# Side-chain swaps in a nanobody against a NIPSNAP domain-containing protein

The target was a NIPSNAP domain-containing protein, possibly a single domain of it. Its site combined helices, strands and loops, with hydrophobic side chains lying among polar and charged ones.

Target sequence: MSQYQLRVYTLRSPEALVAYENIWSQHIPGMAKHRITTHGVWTVPAAPGSEEPQLYALVSYRDADDVQERLEAYLSSPEFRADMEGFDISQIVGVAESVLTPTADSPLR

Starting nanobody sequence: QVQLQESGGGLVQPGGSLRLSCAASGFTFSKEDLYWVRQAPEKGLEWVSTIKPDDGSTYYKDSVKGRFTVSRDNAKNTLYLQMNSLKPEDAAQYYCARDGMFLFFGLYRGQGTQVTVSS

All structures and outcomes described here were computed, and no affinity was measured. Residues are numbered sequentially along each chain, not by an antibody scheme.

In the starting model, the binder's framework residues Leu45 and Trp47 formed backbone hydrogen bonds with target Val95 and Val93, respectively, while its CDR3 loop reached across strands and helices. Each design was compared with its parent, the best design up to that point.

## Phe105→Asn

Binder Phe105, in CDR3, only grazed target Arg7 and Glu97. With Phe105→Asn in this binder, predicted binding stayed put, and the parent was retained. Asparagine rested against target Glu97, and the tie suggested that the ring had contributed little.

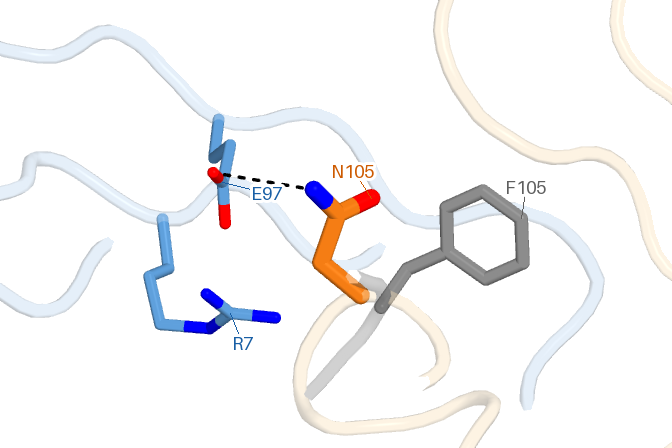
Phe105→Asn, with the old side chain in gray, the new in orange, and target Arg7 and Glu97 in blue. Here and below, any dashes link polar atoms that lie close in one sampled model; some don't hold up in repeat predictions, and the text doesn't count them.

## Phe105→Pro

Proline next replaced the same loosely held phenylalanine. For Phe105→Pro, predicted binding was higher, and this design became the parent. Proline packed against target Val95 and Glu97, while binder Phe104 gained target Phe80 and binder Arg109 reached target Gln68. Its restricted backbone may have held the loop in a favorable shape.

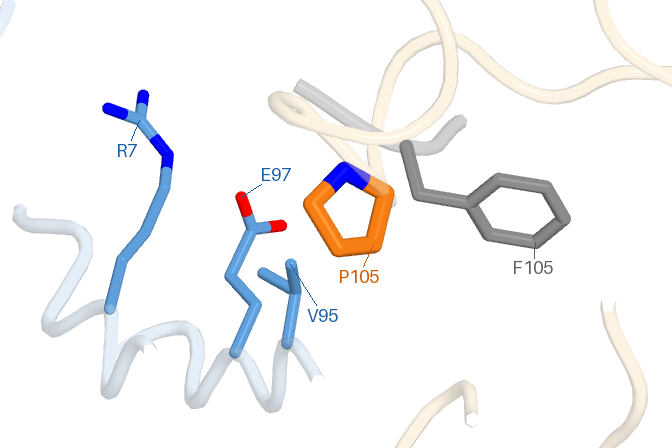
Phe105→Pro beside target Arg7, Val95 and Glu97.

## Pro105→Phe and Leu107→Phe

Binder Pro105 touched target Val95 and Glu97, and binder Leu107 met target Gln68 and Leu71. Changing both to phenylalanine weakened the modelled interaction, and the pair was dropped. Phe105 again made only glancing contact, while Phe107 lay against target Gln5, Val67 and Leu71. Losing proline probably mattered, although Phe107 was never tested alone.

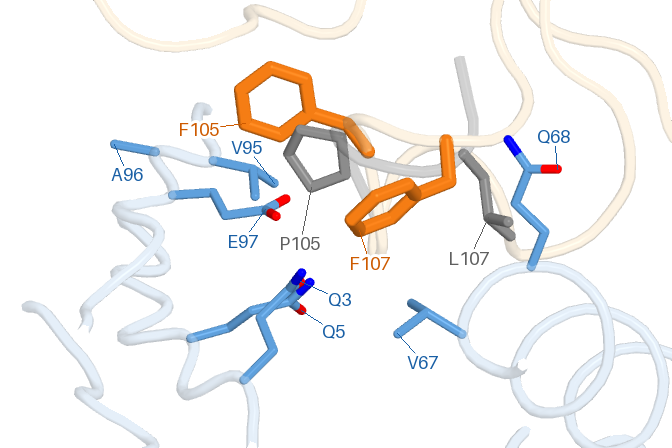
Pro105→Phe and Leu107→Phe near target Gln5, Val67, Gln68, Val95 and Glu97.

## Gly106→Ser and Leu107→Ala

The backbone of binder Gly106 hydrogen-bonded to target Glu97, while Leu107 still met target Gln68 and Leu71. When Gly106→Ser and Leu107→Ala were made together, predicted binding went up, and both were carried forward. Serine kept the backbone bond and added side-chain hydrogen bonds to target Gln5 and Glu97. Alanine retained target Leu71 and bonded through its backbone to Gln68. Either swap could have supplied the gain.

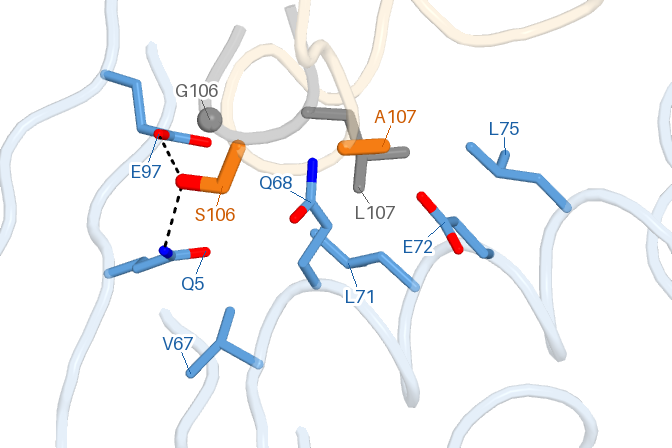
Gly106→Ser and Leu107→Ala among target Gln5, Gln68, Leu71 and Glu97.

## Pro105→Ala

Alanine replaced the binder proline lying against target Val95 and Glu97. For this swap, computed binding was far lower. Alanine kept only Glu97, and binder Phe102 lost target Gly94, consistent with proline having organized neighboring residues.

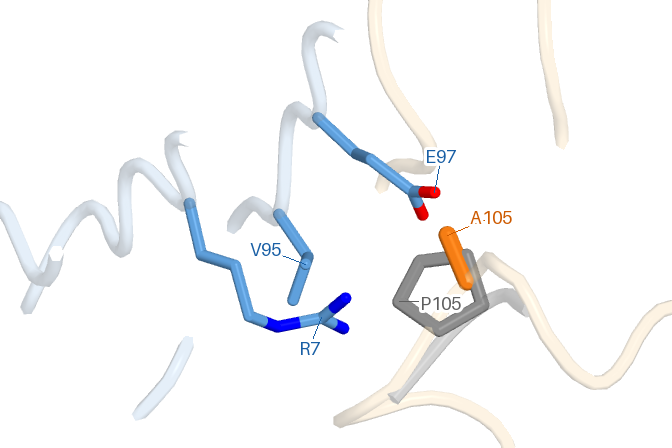
Pro105→Ala beside target Arg7, Val95 and Glu97.

## Leu103→Trp

Binder Leu103 nestled among target Tyr9, Ile89 and Ile92, its backbone hydrogen-bonded to Tyr9. Leu103→Trp greatly weakened the predicted interaction. Tryptophan instead met target Tyr20, Phe80, Met84 and Ile89, and its backbone bond moved to Arg7. Binder Phe102, Phe104 and Ala107 all lost contacts, suggesting that the large ring displaced the loop.

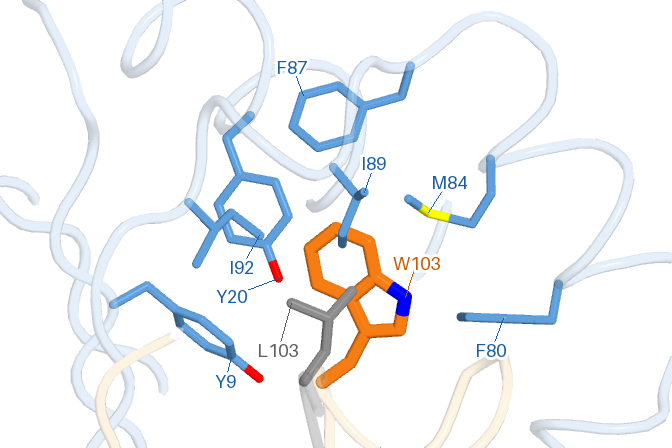
Leu103→Trp among target Tyr9, Tyr20, Phe80, Met84, Ile89 and Ile92.

## Phe104→Tyr and Ser106→Asn

Binder Phe104 sat among target Arg7, Met31, Leu71, Leu75 and Phe80, and binder Ser106 bonded to target Gln5 and Glu97. With Phe104→Tyr and Ser106→Asn, predicted binding fell sharply. Tyrosine kept the same neighbors, whereas asparagine retained target Glu97, lost Gln5 and gained a backbone bond to Gln68. Binder Arg109 lost its salt bridge to target Glu72. A hydroxyl in hydrophobic surroundings or crowding at position 106 could have been responsible.

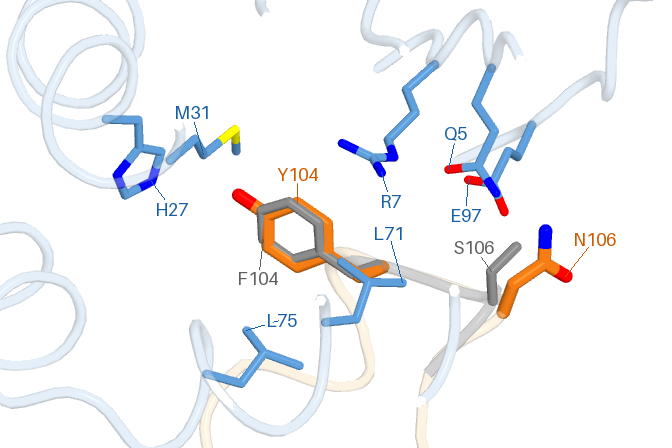
Phe104→Tyr and Ser106→Asn near target Gln5, Arg7, Met31, Leu71, Leu75 and Glu97.

## Phe102→Ile and Leu103→Asn

Binder Phe102 covered target Ile89, Ile92, Gly94 and Val95, sharing the isoleucines with binder Leu103. For Phe102→Ile with Leu103→Asn, expected binding was much lower. Ile102 kept only target Ile89, and Asn103 hydrogen-bonded to target Arg7, Tyr9 and Tyr20. Binder Trp47 also lost its backbone bond to target Val93. The new polar contacts apparently could not offset these losses, though neither swap was isolated.

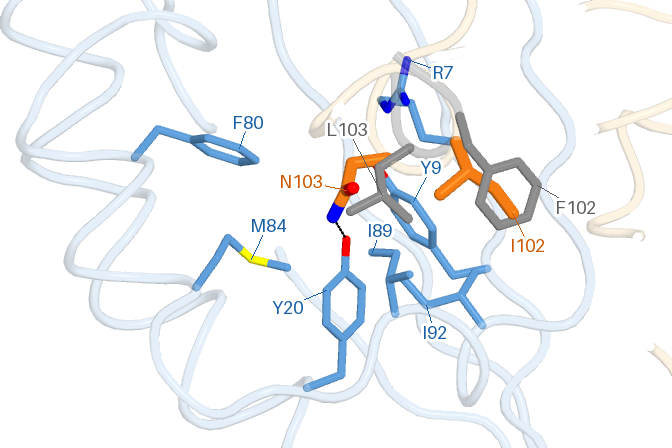
Phe102→Ile and Leu103→Asn near target Arg7, Tyr9, Tyr20, Ile89 and Ile92.

## Pro105→His

Histidine took the place of binder Pro105 over target Val95 and Glu97. The swap severely weakened the modelled interaction. Histidine turned to target Leu71, which binder Ala107 no longer touched, suggesting a rearranged loop.

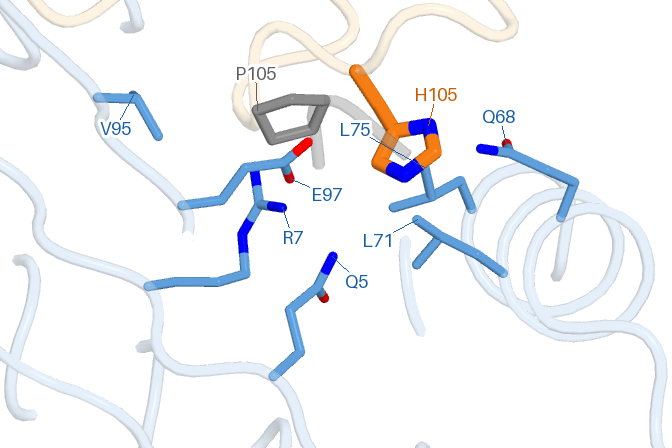
Pro105→His near target Leu71, Val95 and Glu97.

## Leu103→Ile

Binder Leu103, against target Tyr9, Ile89 and Ile92, was exchanged for its isomer. With Leu103→Ile, predicted binding stayed about level, so the parent kept leucine. Isoleucine preserved those contacts and added target Phe80, while binder Phe102 lost target Ile89. Similar size and hydrophobicity probably explained the tolerance.

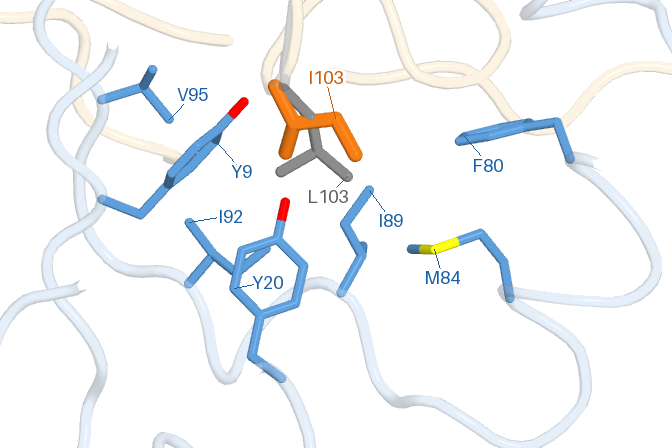
Leu103→Ile among target Tyr9, Phe80, Ile89 and Ile92.

## Phe104→Asp

The ring of binder Phe104 lay between target Arg7 and the hydrophobic Met31, Leu71, Leu75 and Phe80. For Phe104→Asp, computed binding was far lower. Aspartate hydrogen-bonded to target Gln68 but packed only against Leu71, with its negative charge near target Glu72 and Glu97. Repulsion likely compounded the lost packing.

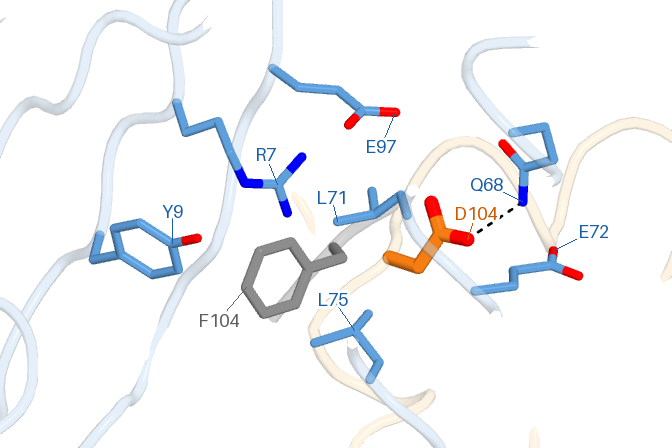
Phe104→Asp near target Gln68, Leu71, Glu72 and Glu97.

## Ala107→Asn

Binder Ala107 touched target Leu71 and made a backbone bond to Gln68. Ala107→Asn weakened the predicted interaction. Asparagine met target Leu71 and Leu75 but lost that bond, and the salt bridge between binder Arg109 and target Glu72 disappeared. A polar amide may have been poorly suited to these leucines.

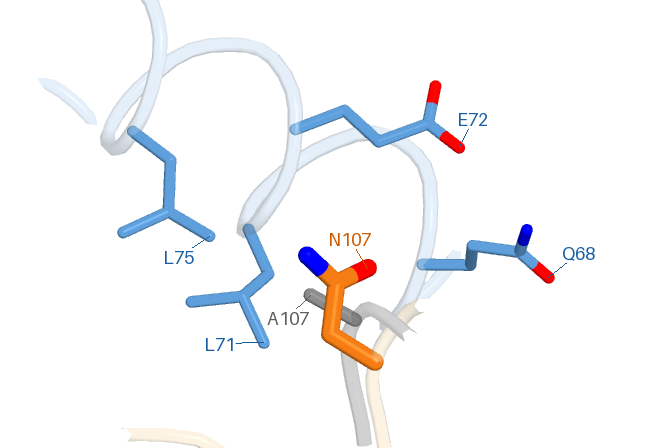
Ala107→Asn beside target Gln68, Leu71, Glu72 and Leu75.

## Phe104→Val

Valine replaced binder Phe104 in its largely hydrophobic pocket. With this swap, modelled binding went down. Valine retained target Arg7, Leu71 and Leu75 but did not reach Met31 or Phe80. The penalty was milder than with aspartate, suggesting that both hydrophobicity and size mattered.

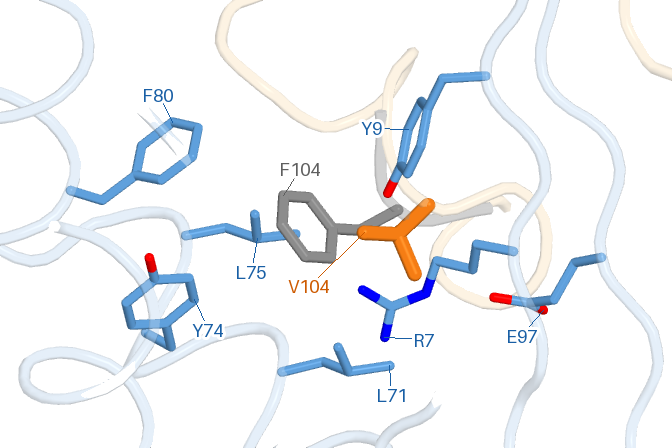
Phe104→Val among target Arg7, Leu71, Leu75 and Phe80.

## Phe102→Trp

Binder Phe102 lay across target Ile89, Ile92, Gly94 and Val95. For Phe102→Trp, predicted binding was higher, and the design became the parent. Tryptophan had the same partners, while binder Leu45 gained packing against target Val95. The broader ring may have covered this patch more fully, although the contacts alone did not establish that.

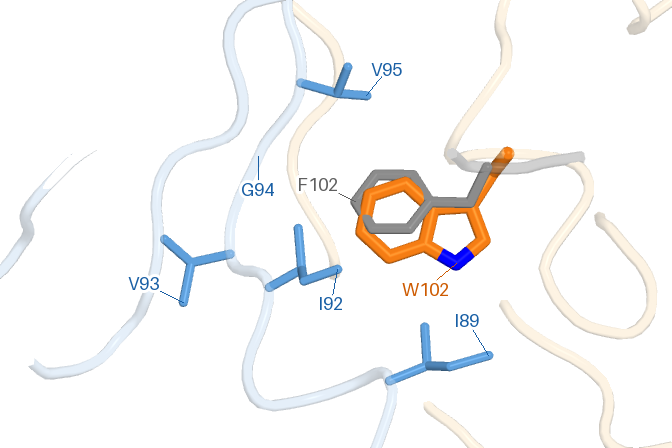
Phe102→Trp against target Ile89, Ile92, Gly94 and Val95.

## Pro105→Val

In the new parent, binder Pro105 still rested on target Val95 and Glu97. Pro105→Val greatly weakened the computed interaction. Valine made no stable target contact, binder Trp102 lost target Gly94, and the backbone bond of binder Leu103 shifted from target Tyr9 to Arg7. A hydrophobic residue of similar size apparently could not replace proline's geometry.

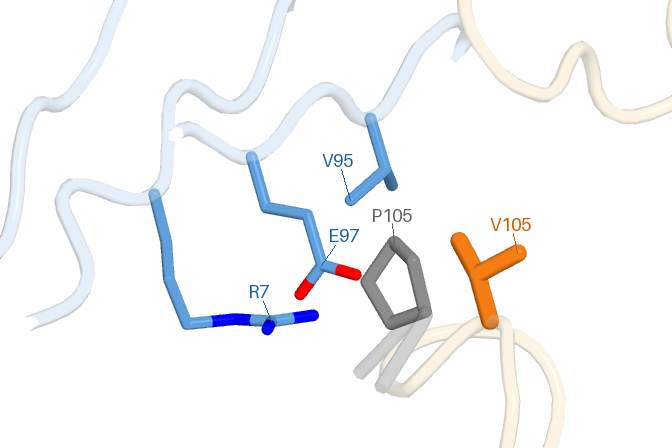
Pro105→Val beside target Arg7, Val95 and Glu97.

## Pro105→Ser and Ala107→Met

Binder Pro105 contacted target Val95 and Glu97, and binder Ala107 touched target Leu71. When they became serine and methionine, respectively, predicted binding dropped steeply. Serine held no lasting contact, methionine lay against target Gln68 and Glu72, and binder Ser106 lost its bonds to target Gln5 and Glu97. This fitted the earlier losses of proline, though methionine may have contributed.

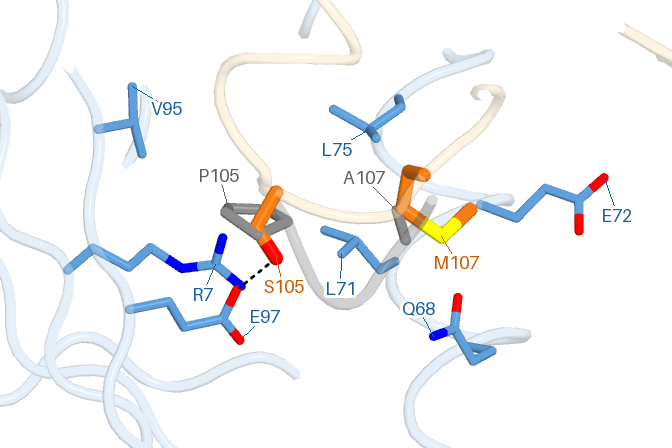
Pro105→Ser and Ala107→Met near target Gln68, Leu71, Glu72, Val95 and Glu97.

## Tyr59→Asn

Binder Tyr59, in CDR2, had no consistent contact with the target. For Tyr59→Asn, expected binding was steady, and the parent was kept. Asparagine hydrogen-bonded to target Ser90 and binder Phe104 gained target Tyr74. The new bond may merely have replaced one with water.

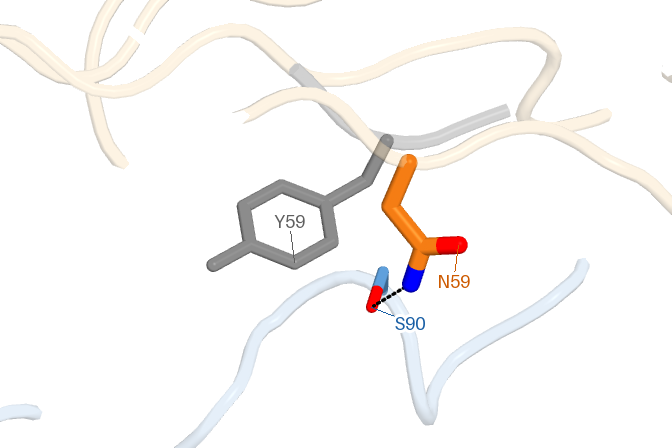
Tyr59→Asn beside target Ser90.

## Phe102→Trp, Phe105→Pro, Gly106→Ser and Leu107→Ala together

The best design carried these four CDR3 swaps. It was predicted to bind far better than the starting nanobody, and its interface was modelled with confidence.

Final sequence: QVQLQESGGGLVQPGGSLRLSCAASGFTFSKEDLYWVRQAPEKGLEWVSTIKPDDGSTYYKDSVKGRFTVSRDNAKNTLYLQMNSLKPEDAAQYYCARDGMWLFPSAYRGQGTQVTVSS

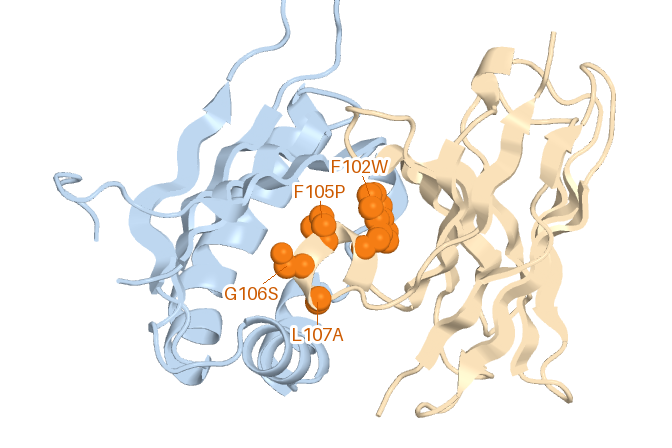
The final complex, with the target in pale blue, the binder in pale orange and the side chains that differ from the start as orange spheres.

Against this target, the predictions favored an interface carried by binder residues 102–107, supported by backbone pairing through binder Leu45 and Trp47 and a salt bridge from binder Arg109 to target Glu72. They preferred a broad aromatic ring at 102, leucine or isoleucine at 103, and phenylalanine at 104 against the target's hydrophobic helical residues. Proline was favored at 105, where every design that removed it fared worse. Serine at 106, bonding to target Gln5 and Glu97, and a small alanine at 107 were favored as a pair.

The predictions disfavored tryptophan's bulk at 103, a smaller or acidic side chain at 104, and asparagine at 107. New hydrogen bonds were not sufficient in themselves: the favored designs also preserved the loop's hydrophobic packing.